Student: What chemical problem does this site pose?

Tutor: The target, a bacterial response regulator receiver domain, presents clustered acids beside a methionine-bearing loop and a helix of mixed charge. An antibody Fv must accommodate those charges while fitting the nonpolar patches. All structures and outcomes here are computed, not measured in any assay.

Student: The target sequence is: MKDQIQPLQILLLEDDDADVKAVQRTFKKAKIANPIIRAVDGVEGLEILRGTNGREKLNMPYLVLVDLNMPRMGGIDFIRELRADEELKKTIVFILTTSKSQEDKAKAYDLNVAGYIVKEVAGQDFLRLVELVDAYWRIVELPD

The starting Fv is: VH: EVQLQQSGPVLVKPGASVKISCKASGYTFTDWEMHWVRQSNGKSLEWIGRIFPLSGSTSYKHNFKDKASLTVDKSSSTAYMELHSLTSEDSAVYYCARRRGDYWGQGTTLTVSS VL: QAVVTQESALTTSPGETVTLTCRSSTGAVTTGNKANWVQEKPDHLFTGLIAGTTKRVPGVPARFSGSLIGDKAALTITGAQTEDEAIYFCALYDGDEAVFGGGTKLTVL

This is the structural model for those sequences.
């Protein structure tokens, strides 16, 4: 019997390399060792989650951080595809975006995202959220 | 080579509806959002909405929600925009474009005239 | 709603370097705005140049480059050519939606 809980994995959907590096540096500075798996858009994100197109399927535990604006498939359409997929519809998703608009926020929460995070203010508050979700995951039983 | 080929110019009377087509080639049609944009009389471009062809999922700019209807035919790799209850203020050139505007259709001129 | 502002017109000469800018009313333009640049030529011919701040669309000449300069997105044409006479639009993403600027008419004399 394995005595250790697997660390929470972060699937980051972000096409801007500088924004990806910023997230990685923030985690490293805060000594957060959770693995970050990067996809460049919603299509690649789905391939990783489904294990299709030659990709190795990402297994629980994980959460998804998704930018709204990406090539091919943006964040809103990605989440719609998740919620329509019987195996993926309960995936925990946080939006990480530049938008402060109430309209975008409403669209996001109508798709049952766990949170909406504005990139400009993501600093320490976002890291505390990741730590909280990781700690919460270790205590409770989550659906597959 | 990516190409987006739109249907030809349309002249209609106020109150009519029209359906503009956008036939895609040179890429996997179902992998790319298709966006619709218009330009009225030398003004800036206005985003109308988008459709993800695989699922048919749509999003619209609020002021176009009751004006435009977006659909696709996956078998022909063709996107459609239907415009409703046309007025002279809808006279414009209408474009399909892939997400982020890397490739554009040639435009469809719509003239609404009494 | 964000307002995206561009120069209304610029004039350059063949061989010169010219920079067009794109600003947002909501704050500084960042990589998160995923700035796009498109060229409009007569008659209503749109060609994508830059998609995602700095990424040139395949087939676009190397003289076109995208960047962030200060609080703005920028399109730089290094060694302008007479065929570059056109209207240039930027679009900034404020979340889910793209917002277009008013366009810059570039004249090459």

Numbering is sequential along each chain, with HC for the antibody's heavy chain and LC for its light chain. The best design so far is the template. What does HC R100N with LC T31K do?

Tutor: It is predicted to impair binding greatly. In CDR-H3, HC Arg100 forms a salt bridge with the target's Asp15, hydrogen-bonds to Asn69 and lies against Met70 and Pro71. The shorter, neutral asparagine only grazes Pro71. LC Lys31 pairs with the target's Asp16 but gives up threonine's hydrogen bond to Asp19.

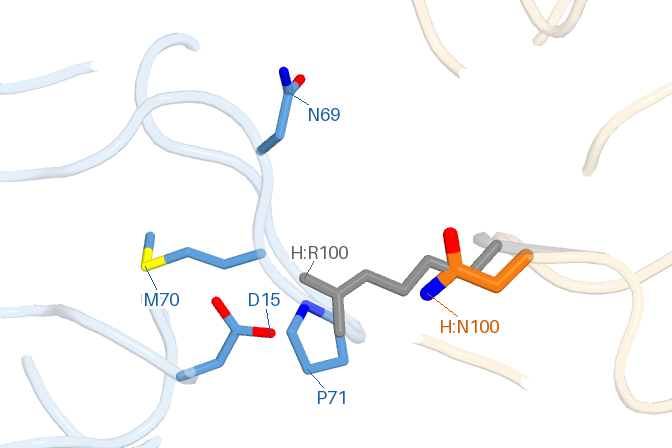
HC R100N beside the target's Asp15, Asn69, Met70 and Pro71, with the old side chain gray, the new one orange and target residues blue. The close-ups each come from a single predicted structure, whose polar contacts are dashed; the text follows the consensus of the predictions, so the two can differ.

Student: And HC R99P with LC D94N?

Tutor: This is a better predicted binder and becomes the template. HC position 99 trades hydrogen bonds to the target's Leu68 and Met70 backbone for packing against Pro71. Proline may also stiffen CDR-H3. LC Asn94 settles against the target's Ser99 and removes a negative charge near Asp104. Either edit could be responsible.

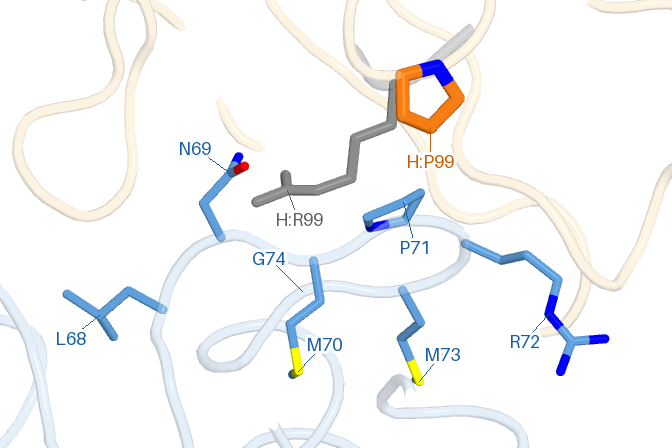
HC R99P and the target's loop from Leu68 to Gly74.

Student: What about HC S55W with LC Y93V?

Tutor: Predicted affinity is much lower. HC Trp55, in CDR-H2, covers the target's Met73, Asp77 and Glu81 but lacks serine's hydrogen bond to Glu81. LC Val93 still touches the target's Asn69. Meanwhile HC Glu33 loses its backbone hydrogen bond to the target's Arg72, suggesting that the changed shapes shift the fit.

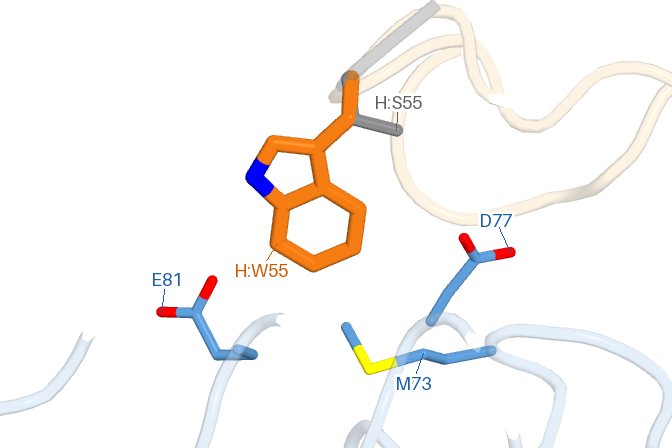
HC S55W near the target's Met73, Asp77 and Glu81, with the old binder overlaid on the new pose.

Student: How does HC R50K/F52Y with LC G32R fare?

Tutor: It is computed to be strongly unfavorable. HC Lys50 keeps arginine's charge but not its salt bridge to the target's Asp77, perhaps for lack of reach. HC Tyr52 stays on the target's Met73 but leaves Val43. LC Arg32 gains salt bridges to the target's Glu14 and Asp19, yet HC Glu33 again pulls away from Arg72.

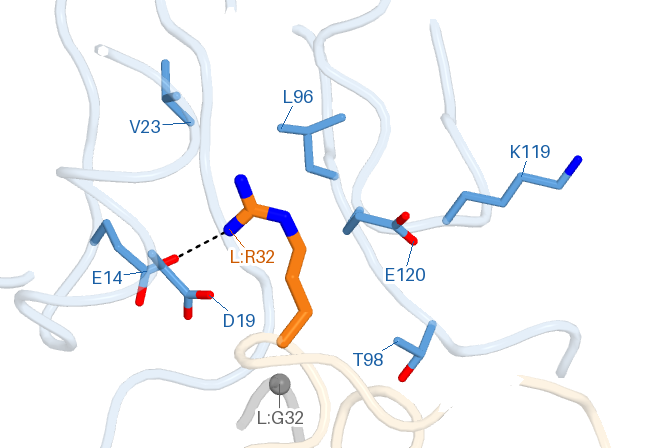
LC G32R among target residues including Glu14, Asp19, Leu96 and Glu120.

Student: And LC K34H/Y93F/G95I?

Tutor: The model finds it far less likely to bind and cannot place it reliably. In the template, LC Lys34 of CDR-L1 pairs with the target's Glu14, Asp15 and Asp67, which a mostly neutral histidine would do poorly. LC Phe93 drops a hydroxyl near the target's Asn69, and LC Ile95 could crowd the surface that glycine skims.

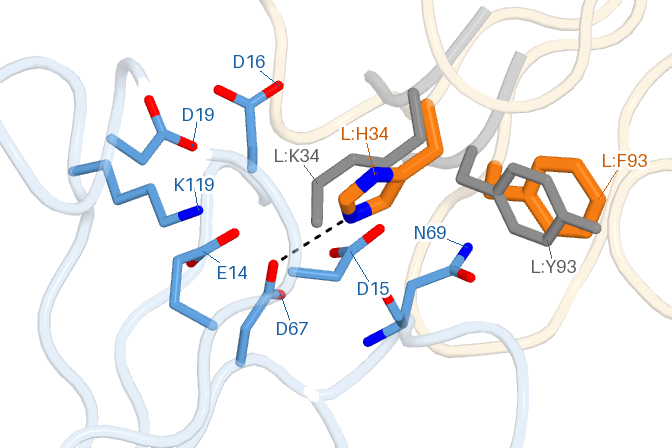
LC K34H/Y93F with target residues including Glu14, Asp15, Asp67 and Asn69.

Student: What follows from HC D31S/P99G?

Tutor: A much poorer predicted binder. HC Ser31 forfeits aspartate's salt bridge to the target's Arg72, and HC Gly99 hardly reaches Pro71. HC Glu33 also loses its hold on the target's Arg72 and Met73. Flexible glycine may support that arrangement less well than proline.

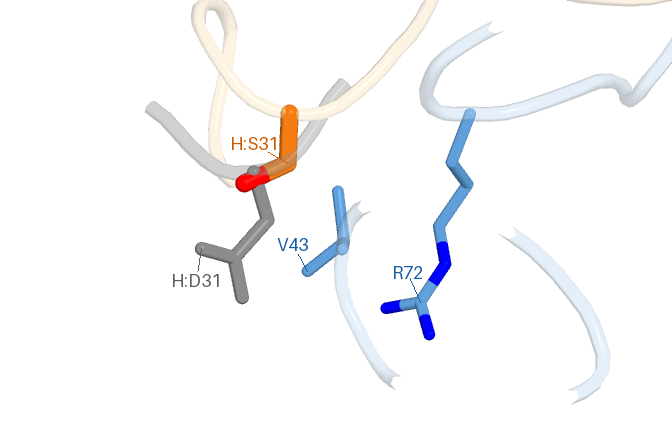
HC D31S near the target's Val43 and Arg72.

Student: Suppose we take HC R50D/R100K with LC G95R?

Tutor: Predicted affinity falls steeply, and no dependable pose emerges. Reasoning from the template, HC Asp50 would face the like charge of the target's Asp77, HC Lys100 would lack arginine's broad hydrogen-bonding group, and LC Arg95 might not fit where glycine sits.

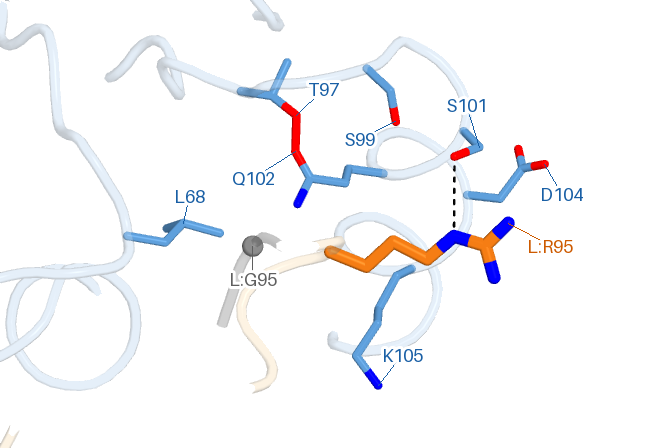
LC G95R with target residues including Leu68, Thr97, Ser99 and Asp104.

Student: What of HC R50Q/S55D with LC N33H?

Tutor: These edits are computed to be unfavorable. HC Gln50 retains only a faint contact with the target's Asp77. HC Asp55 replaces a hydrogen bond to the target's Glu81 with likely repulsion from both acids. LC position 33 merely brushes the target's Thr98, before and after.

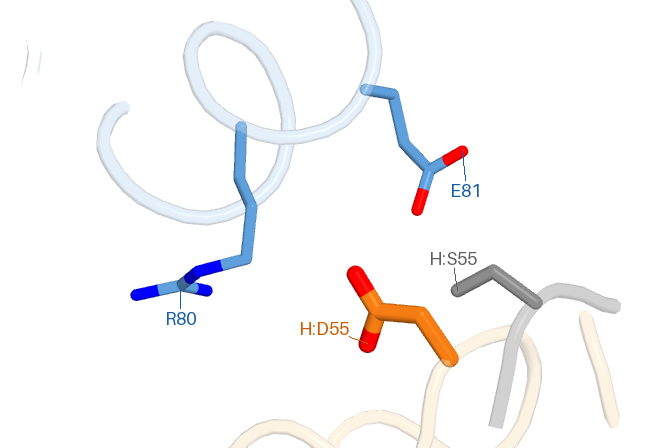
HC S55D beside the target's Arg80 and Glu81.

Student: And HC R50Y with LC N94K?

Tutor: It is less likely to bind, by the model. HC Tyr50 packs against the target's Asp77 and hydrogen-bonds to it, but a neutral partner may not replace the salt bridge. LC Lys94 also loses asparagine's close fit against the target's Ser99.

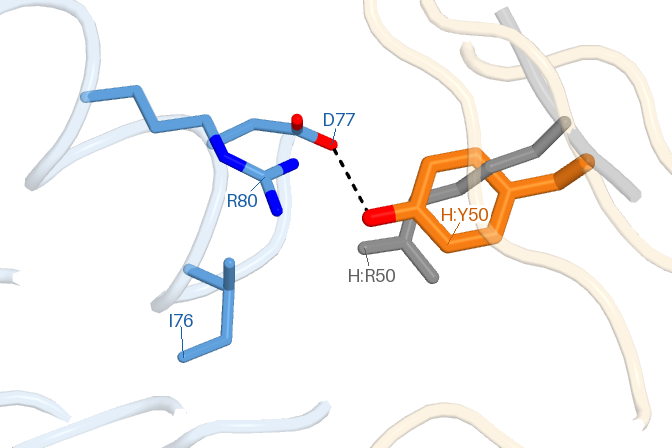
HC R50Y near the target's Ile76, Asp77 and Arg80.

Student: How about HC F52L/P99M with LC K34T?

Tutor: That is predicted to impair binding severely, with no trustworthy placement. It removes the HC rings that rest on the target's Val43, Met73 and Pro71, along with the LC charge facing the acid cluster. Their shares cannot be separated.

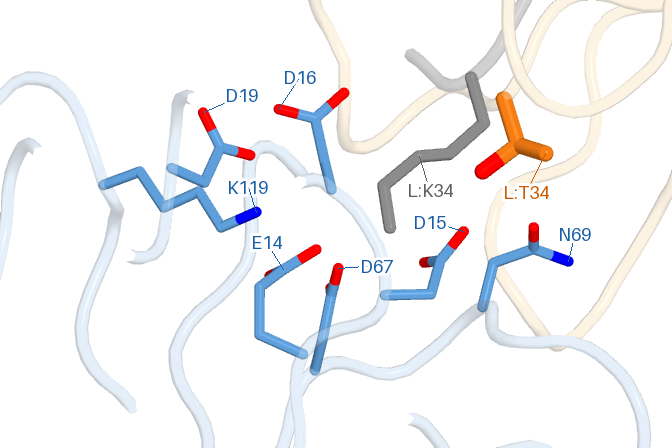
LC K34T overlaid on the earlier design's pose, near target residues including Glu14, Asp15 and Asp67.

Student: What happens with LC T31K/Y93L?

Tutor: It is a far poorer predicted binder, and its pose is uncertain. The template's LC Thr31 hydrogen-bonds to the target's Asp19, while LC Tyr93 leans on Asn69. Lysine looks suited to the nearby acids, but the small hydroxyl group or the flat ring may matter more.

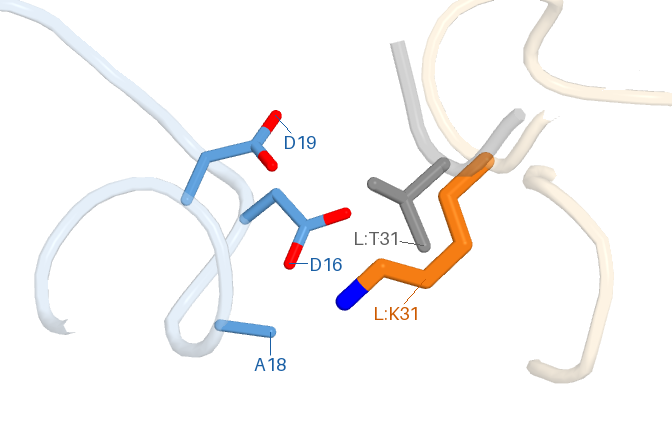
LC T31K beside the target's Asp16, Ala18 and Asp19.

Student: And LC K34H/Y93F/N94D?

Tutor: Predicted affinity is far lower. LC His34 and Phe93 both contact the target's Asn69, and the restored LC Asp94 hydrogen-bonds to Ser99. However, lysine's salt bridges to the target's Glu14, Asp15 and Asp67 are gone, which plausibly costs the most.

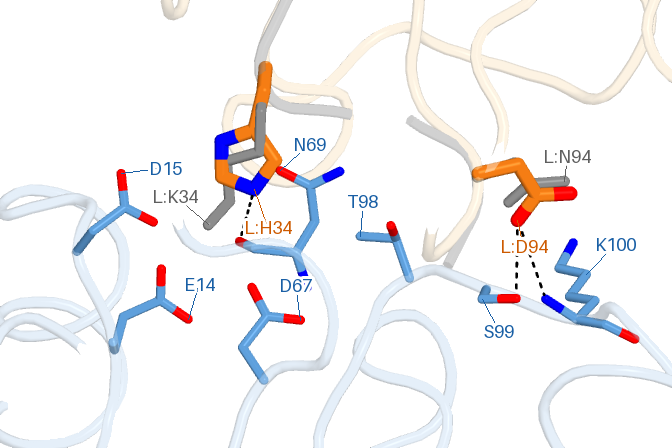
LC K34H/N94D with target residues including Glu14, Asp15, Asp67, Asn69 and Ser99.

Student: What does HC F52W/L54G/S55V do?

Tutor: It is predicted to improve binding and becomes the template. HC Trp52 keeps phenylalanine's contacts with the target's Val43 and Met73, extends over Asp77 and Glu81, and hydrogen-bonds to Glu81. HC Val55 packs against that glutamate and bonds to it through the backbone. HC Gly54 replaces a leucine with no lasting contact, perhaps making room. The set gains despite losing HC Asp31's salt bridge.

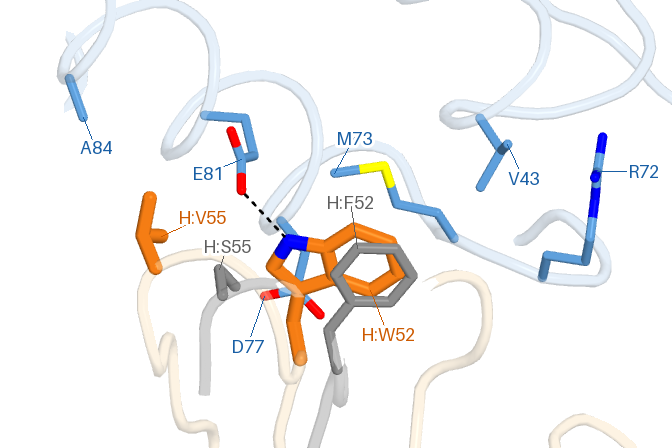
HC F52W/S55V with target residues including Val43, Met73, Asp77 and Glu81.

Student: And HC G54L with LC K34V?

Tutor: The pair is computed to be highly unfavorable, leaving the pose unresolved. LC Val34 offers the target's acid cluster no countercharge. The restored HC Leu54 might also crowd its new neighbors.

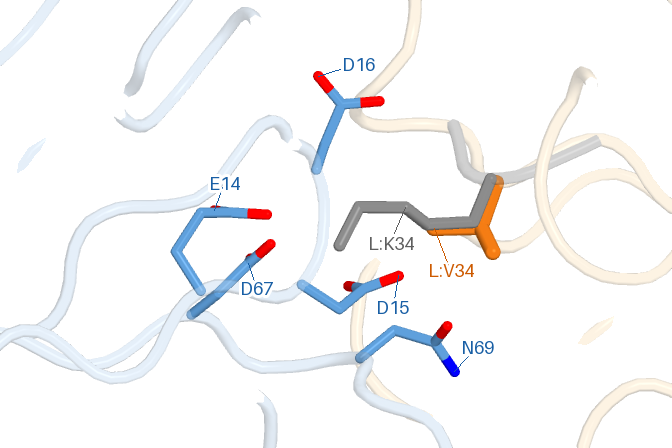
LC K34V overlaid on the earlier design's pose, near target residues including Glu14, Asp15 and Asp67.

Student: What about HC G54R/R100N?

Tutor: The result is a poorer predicted binder. HC Arg54 forms a salt bridge with the target's Glu81 but approaches the target's own Arg50, and HC Trp52 loses some packing. HC Asn100 keeps none of arginine's contacts with the target's Asp15 and the loop from Asn69 to Pro71.

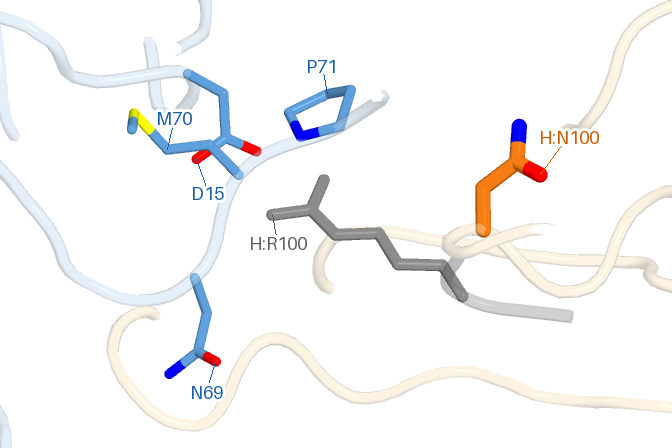
HC R100N near the target's Asp15, Asn69, Met70 and Pro71.

Student: Which design is best overall?

Tutor: The one carrying HC F52W/L54G/S55V/R99P and LC D94N. It is a much better predicted binder than the start, with a confidently modelled interface.

Its sequence is: VH: EVQLQQSGPVLVKPGASVKISCKASGYTFTDWEMHWVRQSNGKSLEWIGRIWPGVGSTSYKHNFKDKASLTVDKSSSTAYMELHSLTSEDSAVYYCARPRGDYWGQGTTLTVSS VL: QAVVTQESALTTSPGETVTLTCRSSTGAVTTGNKANWVQEKPDHLFTGLIAGTTKRVPGVPARFSGSLIGDKAALTITGAQTEDEAIYFCALYNGDEAVFGGGTKLTVL

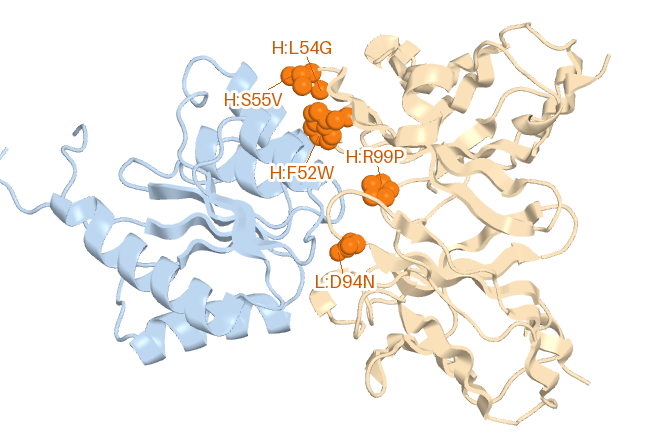
The whole final complex, with the target pale blue, the binder pale orange and side chains that differ from the start as orange spheres.

Student: So what does this target want?

Tutor: The predictions favor well-placed positive charges: LC Lys34 at the target's Glu14, Asp15 and Asp67, HC Arg100 at Asp15 and Asn69, and HC Arg50 at Asp77. Every variant replacing one has lower predicted affinity, though always alongside other edits.

They also favor a large aromatic at HC 52 over the target's Val43 and Met73, compact neighbors at HC 54 and 55, and proline at HC 99 against the target's Pro71. Keep HC Glu33's backbone bond to the target's Arg72, LC Thr31's hydroxyl at Asp19, LC Tyr93's ring on Asn69 and LC Asn94 against Ser99. Avoid acids facing the target's Asp77 and Glu81, bulk at LC Gly95, and new salt bridges bought at the expense of established contacts.